# Fitting a minibinder to a helical surface of SH3 domain-binding protein 5-like

How does a small protein grip a helical surface where exposed leucine and phenylalanine lie among serines and charged side chains? It must cover the nonpolar groups while compensating the polar ones for any water they lose. This is the problem posed by a site on SH3 domain-binding protein 5-like from Pancrustacea.

Target sequence: MSRCGTEEVLPEEEGLDPRIQEELEKLNEFTNLINALESQLDEGNCAFSRLLSESSGSLQALSSKLGSSTIEKARPFYAALEVSQKAQKDCHTAVTNYQRAAGIHSAAKETITLAEQRFLSKSGEWKFDEAWQAMLNNATIKVVEAECLKTQSRADHLAKAASFTQAESTVQSLEKSLHKFIQKSKPYFQRKDQFDKELEEQKEKVQTLQKKVSGAKESYAASLRKLEAISESIHARRKVAQLREPGVGAESQANNNEESRR

Starting minibinder, 79 residues: SSELEKAAEQLLREVRKADDEDEAEDLVEDFAEEHFGGSRNSIAAIAARLARLMLKSPGDEEEDEKAMDWLAKIHKQFA

Predicted starting complex, target first:
């Protein structure tokens, strides 16, 4: 900056304030990061749009080959299948959550039992100190919270199981009534499912990059605000110093200061 | 085709100004009905085409992020 092979037209200030230099370096680093991330984001958006076009073209070709009427007649089955698959996943998650909540509840109850047994086994003298009472109170609160969590998780699991049972029944009914259309349209819906999964994966990549860009821009703005605050502090300090110098009223005095203002 | 391209650019501007996904979907469906007979495949294809137009003529980042999400959902729903 101030010492390239040729002299640049810069302020005649020498010795930039270390805090300003640090923030300027951060701004430069964030600018480079933002530029790189925005380039990656552009590439990701282009890839997403290309994938959309490939999906549209491929599925249109399959629709023409297999017959759009056949595909539309089978569509309710494949929609119900998707609902059933989501319900199955939700049910599995709810079972896992209930099992975890039941374990937490059991462990919390055991903790109270052990605490009570330890109290009783020291039975020559009954000592209710504040530490033991706090421990027992905390354990009791945890049992109440765990019981609430267990009850809520059980209700959620039962609701999810009922939803899955209903969704599966719908799938089975539609499979029987639409069997021929389902078989004829299978290549279309298999390809659609593949594209839908690829599109979702690419969307997640783009969303991650968007968050990184937003975060980097926030960091840049914070560094810029800090730099402005430092600059204002330096200017205020210079004004005070000028007012305190002998023989100088409100006027500035340019002299042999070693401050980074130069 | 030049008039159709101009109509598609106008459609993209309207999608960018939409308040929600349902409004964006209605706009695409109306366009498909007017120009292509309104088939599901045409609705999905228009959504894919608008996504490409958006990249060629970027607008506000937040508005384009929402619009791209809506167009992908429309394509998924109608394809």
């Amino acid at each position: 900056m101030s010492r390239c092979g040729t002299e640049e037209v810069l302020p005649e200030e020498e010795g930039l304030d270390p805090r300003i230099q640090e923030e300027l370096e951060k701004l430069n680093e964030f600018t480079n990061l933002i530029n790189a991330l925005e380039s990656q984001l552009d590439e990701g958006n282009c890839a997403f749009s290309r994938l959309l076009s490939e999906s549209s073209g491929s599925l249109q070709a399959l629709s023409s080959k297999l017959g759009s009427s056949t595909i539309e007649k089978a569509r309710p089955f494949y929609a119900a299948l998707e609902v059933s698959q989501k319900a199955q996943k939700d049910c599995h998650t709810a079972v896992t959550n209930y099992q975890r909540a039941a374990g937490i509840h059991s462990a919390a109850k055991e903790t109270i039992t052990l605490a009570e047994q330890r109290f009783l086994s020291k039975s020559g003298e009954w000592k209710f100190d504040e530490a033991w009472q706090a421990m027992l109170n905390n354990a009791t609160i945890k049992v109440v919270e765990a019981e609430c969590l267990k009850t809520q998780s059980r209700a959620d699991h039962l609701a999810k199981a009922a939803s899955f049972t209903q969704a599966e029944s719908t799938v089975q009914s539609l499979e029987k009534s639409l069997h021929k259309f389902i078989q004829k349209s299978k290549p279309y819906f298999q390809r659609k499912d593949q594209f839908d999964k690829e599109l979702e994966e690419q969307k997640e990549k783009v969303q991650t990059l968007q968050k990184k860009v937003s975060g980097a821009k926030e960091s840049y703005a914070a560094s810029l605000r800090k730099l402005e605050a430092i600059s204002e502090s330096i200017h205020a300090r210079r004004k005070v110093a000028q007012l305190r110098e002998p023989g100088v009223g409100a006027e500035s005095q340019a002299n042999n200061n070693e401050e980074s203002r130069r | 085709s030049s008039e159709l391209e101009k109509a598609a650019e106008q459609l993209l501007r309207e999608v960018r100004k939409a308040d929600d996904e349902d409004e964006a979907e209605d706009l695409v469906e109306d366009f498909a009905e007017e120009h292509f007979g309104g088939s599901r495949n045409s609705i999905a294809a228009i959504a894919a085409r608008l996504a490409r137009l958006m990249l060629k003529s970027p607008g506000d980042e937040e508005e384009d992020e929402k619009a791209m999400d809506w167009l992908a959902k429309i394509h998924k729903q109608f394809a």

The binder meets the target mainly through its own helices 3 and 4. Each mutant is made from, and compared with, the template, meaning the best design so far. All structures and binding effects here are computed rather than measured, and may be mistaken.

## 1. H75M

With H75M, in binder helix 4, predicted binding is greatly reduced. The histidine rests against target L52, S55 and S56 and hydrogen-bonds to S55, whereas the mutant has no reliable placement on the target. Flexible methionine probably makes a poor substitute for a flat, polar ring among serines.

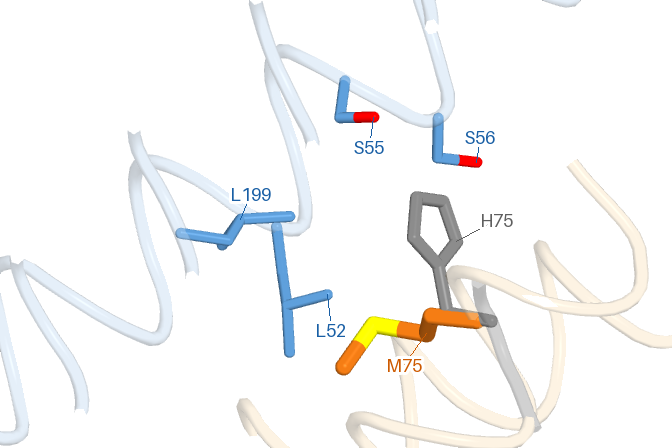
H75M overlaid on the template's pose, with the old side chain gray, the new one orange, and target L52, S55, S56 and L199 blue. These views use one predicted model apiece and draw its polar contacts as dashes; the discussion ignores those that don't recur across predictions.

## 2. R52Y

R52Y, in binder helix 3, comes out far behind in the prediction. Arginine makes a backbone hydrogen bond with target S49 and also bonds to S53. With tyrosine the binding geometry becomes uncertain, perhaps because a rigid ring cannot reproduce arginine's flexible, polar reach.

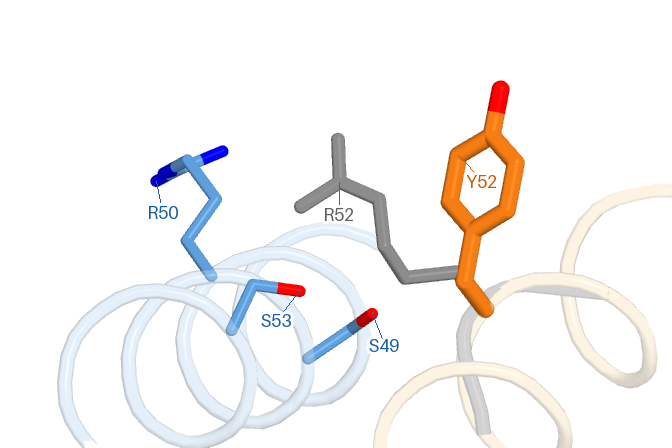
R52Y beside target S49, R50 and S53.

## 3. A45S and H75N

Together, A45S and H75N are predicted to destabilize the complex severely. Binder A45, in helix 3, only grazes target S56 and Q60, while H75 covers target L52. No convincing arrangement remains. Asparagine can hydrogen-bond but may be too small to replace the ring, although the serine could also contribute.

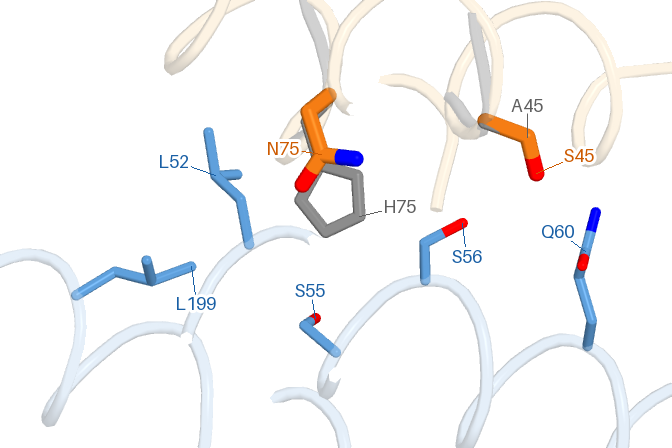
H75N and A45S on the template's pose, near target L52, S55, S56 and Q60.

## 4. R52M and A79L

Predicted binding is sharply reduced by R52M with A79L. In the template, binder R52 bonds to target S49 and S53, and the terminal A79 makes a backbone hydrogen bond with target R75. The mutant cannot be placed with confidence. Lost polarity at 52 or added bulk at 79 could be responsible.

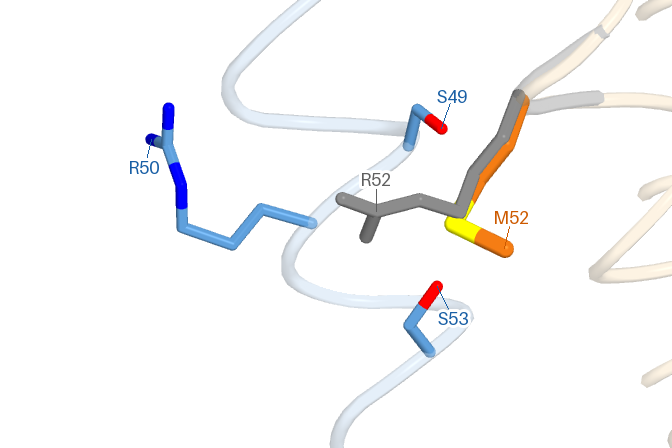
R52M superimposed on the template's pose, with target S49, R50 and S53.

## 5. L55I and D69V

The pair L55I and D69V falls far behind in the prediction. Binder L55, in helix 3, lies against target N45 and S49, and D69, in helix 4, forms a salt bridge with target K203. The mutant's contacts are uncertain. Valine removes the charge, and both new residues branch near the backbone, which helices tend to disfavor. Their effects cannot be separated here.

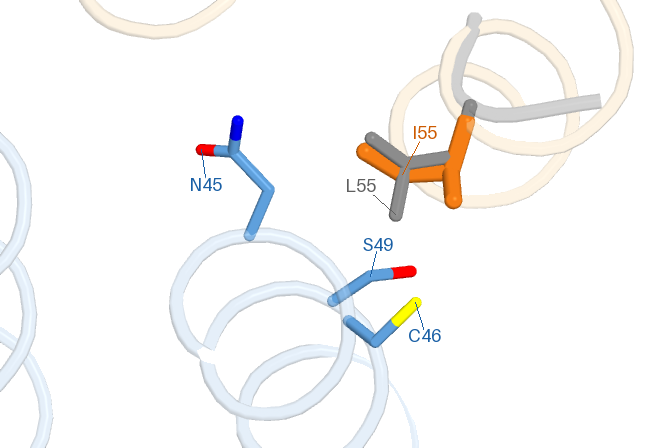
L55I next to target N45, C46 and S49.

## 6. A48N

A48N, in binder helix 3, is predicted to destabilize the complex strongly. Alanine's methyl group sits against target L52, and asparagine leaves no dependable fit. A larger, polar amide probably crowds the leucine and sheds water without gaining a good partner.

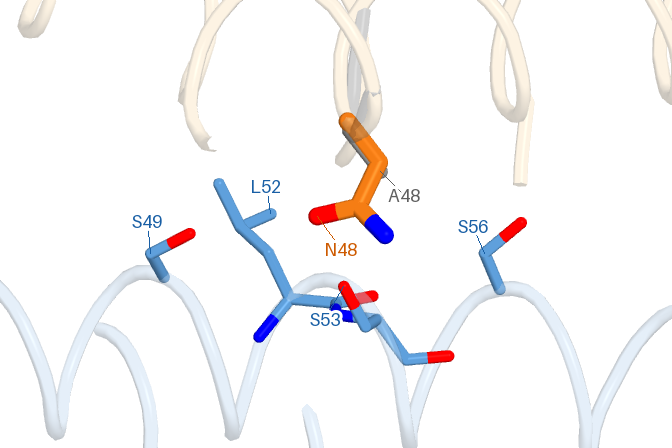
A48N on the template's pose, among target S49, L52, S53 and S56.

## 7. A45Y and H75Q

Combining A45Y with H75Q greatly reduces predicted binding. The template's light contact from A45 to target S56 and Q60, and its H75 packing around target L52, give way to an unsettled arrangement. Tyrosine may be too bulky, or glutamine may lack the ring's packing surface.

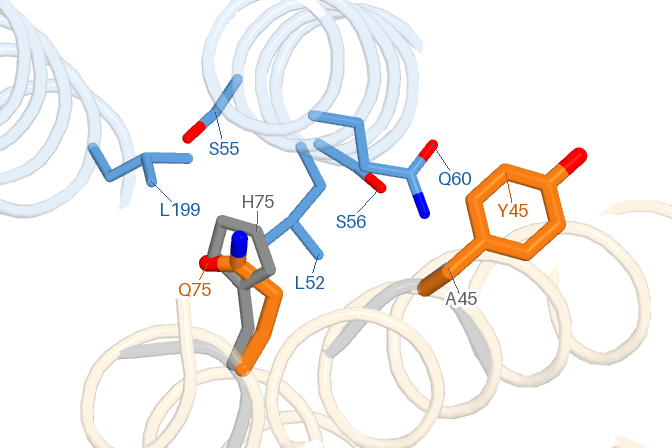
H75Q and A45Y overlaid on the template's pose, with target L52, S55, S56 and Q60.

## 8. A48V and M68V

The mutant carrying A48V and M68V comes out far behind in the prediction. Binder A48 meets target L52, and M68, in helix 4, meets target F48. Both positions stay nonpolar, yet no clear binding mode emerges. Shape may be the problem, with valine too wide at 48 or too short at 68.

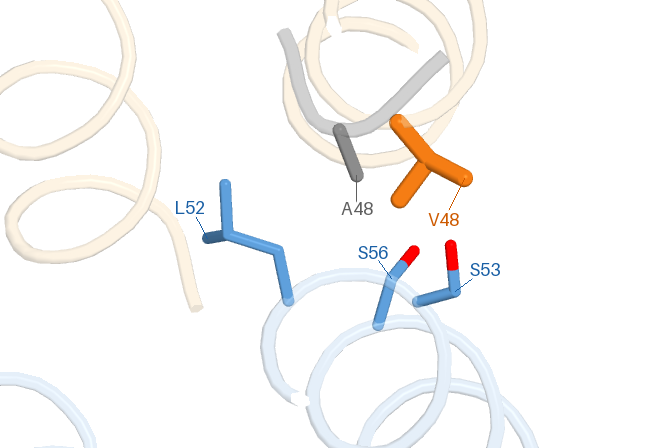
A48V on the template's pose, beside target L52, S53 and S56.

## 9. N41Q

With N41Q, in binder helix 3, predicted binding is improved. Both asparagine and glutamine hydrogen-bond to target S63, so the contacts alone do not explain the gain. The extra methylene may let the amide reach its partner more comfortably. This mutant replaces the starting design as the template.

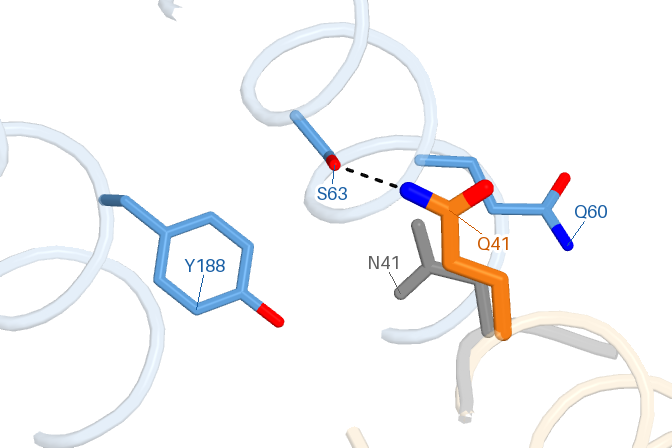
N41Q with target Q60, S63 and Y188.

## 10. E33K and I46L

E33K in binder helix 2 and I46L in helix 3 are together predicted to stabilize the complex. Neither position contacts the target consistently, before or after. The charge reversal could alter overall electrostatics, and leucine generally suits a helix better than isoleucine, but neither can be credited alone. Both substitutions join N41Q in the template.

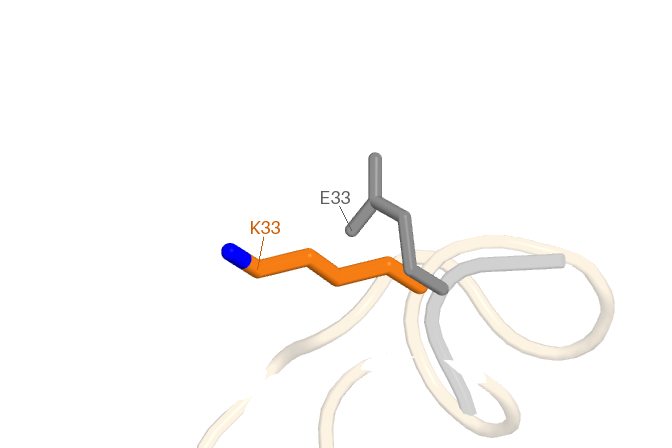
E33K, with no target residue close enough to draw.

## 11. E29A

E29A, in binder helix 2, leaves predicted binding essentially unchanged. Neither glutamate nor alanine has a lasting contact with the target, which suggests this charge is dispensable. The template keeps E29.

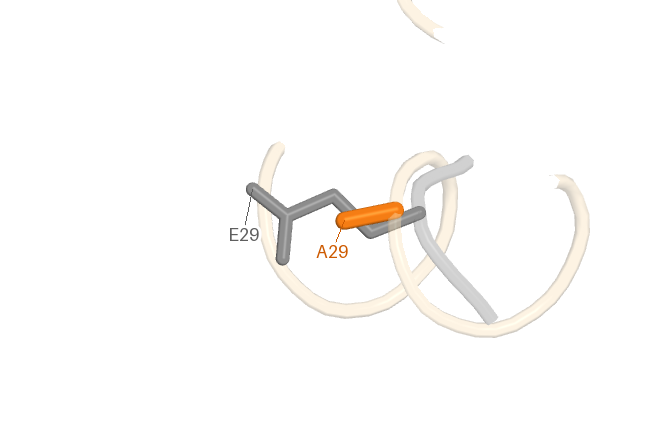
E29A, with no target residue in the immediate vicinity.

## 12. E29A and I43V

When E29A is paired with I43V, predicted binding is greatly reduced. Neither binder position steadily touches the target in the template, yet the mutant has no reliable placement. Since E29A alone is tolerated, suspicion falls on I43V, in helix 3, or on the combination. The smaller valine might loosen the binder's own packing, but the interface contacts offer no explanation.

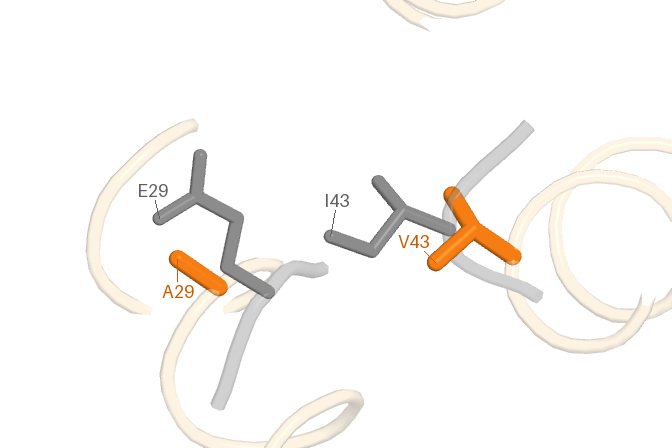
E29A and I43V on the template's pose, with no target residue near enough to show.

## 13. H75I

H75I is predicted to destabilize the complex severely. In the current template, histidine still lies against target L52, S55 and S56, though without the S55 hydrogen bond. Isoleucine leaves the interface undefined. Together with H75M, this suggests that the ring's shape and polarity matter beyond that particular bond.

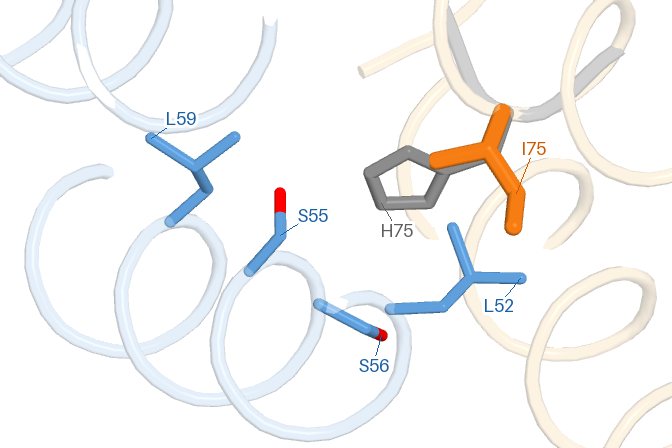
H75I superimposed on the template's pose, with target L52, S55, S56 and L59.

## 14. D69Y

The prediction puts D69Y far behind the template. Binder D69 pairs with the positive charge of target K203, while the tyrosine mutant finds no convincing fit. Losing the salt bridge is a plausible cause, consistent with the earlier mutant containing D69V, though tyrosine's bulk may also interfere.

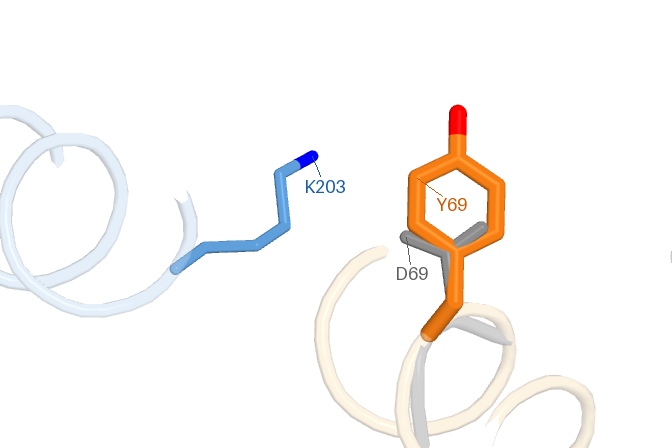
D69Y on the template's pose, near target K203.

## 15. A8L and E29A

A8L with E29A comes out about level in the prediction. These positions, in binder helices 1 and 2, make no persistent target contact in either design, so the added nonpolar surface apparently has nothing on the target to cover. Neither substitution is carried forward.

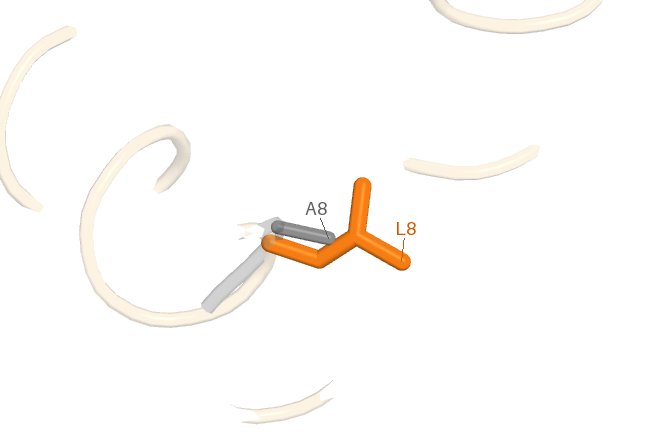
A8L, with no target residue within drawing range.

## 16. Q41Y and A48W

Predicted binding is sharply reduced by Q41Y with A48W. In this template, binder Q41 only brushes target Q60, S63 and Y188, while A48 remains against target L52. The aromatic replacements leave the binder's position uncertain. Crowding at 48 would fit the asparagine and valine mutants too, but Q41Y may share the responsibility.

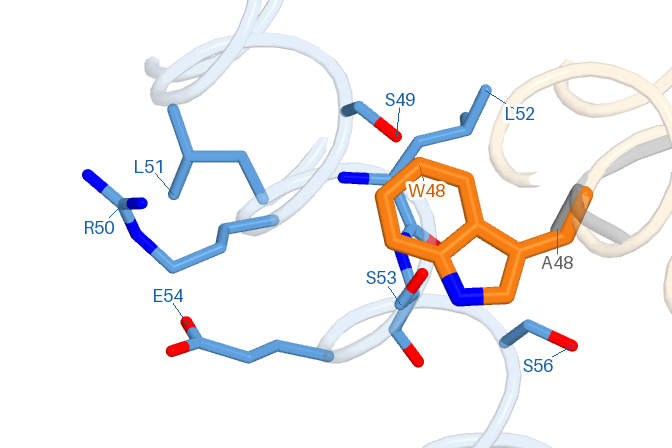
A48W overlaid on the template's pose, with target residues including S49, L52, S53 and S56.

## The resulting design

The best design is mutant 10, carrying E33K, N41Q and I46L. It comes out far ahead of the starting design in the prediction, with a confidently modelled interface.

Final sequence: SSELEKAAEQLLREVRKADDEDEAEDLVEDFAKEHFGGSRQSIAALAARLARLMLKSPGDEEEDEKAMDWLAKIHKQFA

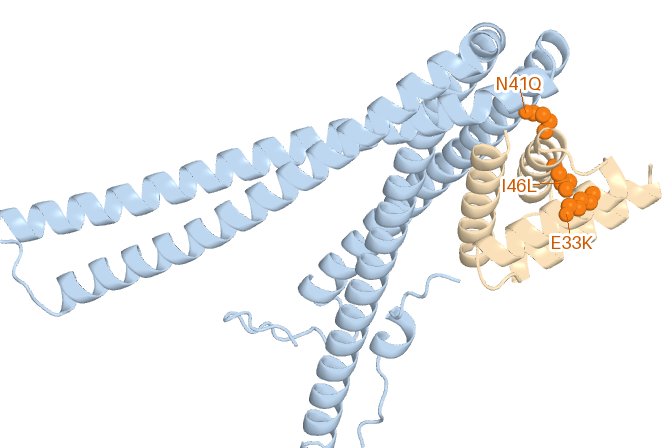
The final complex, with the target pale blue, the binder pale orange, and side chains changed from the start shown as orange spheres.

## What this target wants from a binder

The predictions favor a close fit around target L52, with a small alanine at binder position 48 and histidine at 75. They also favor aspartate at binder 69, opposite target K203. Single substitutions support each of these preferences. Arginine at binder 52 is favored in the starting design, although it is not among the final design's main contacts.

In the rest of the modelled interface, nonpolar binder M68 and A72 cover target F48, and binder L55 lies along target N45, C46 and S49. Binder R40 pairs with target E72, binder E65 meets target Q210, and binder K76 and A79 make backbone hydrogen bonds with target K192 and R75, respectively. None of these binder positions is changed alone, so their requirements are less certain.

The predicted gains come from glutamine at binder 41 and from K33 with L46, outside the direct contacts. The predictions favor keeping the central fit intact and disfavor enlarging binder A48, replacing H75 or putting a neutral residue in place of D69. They also suggest caution in trimming binder I43, even though it has no steady partner on the target.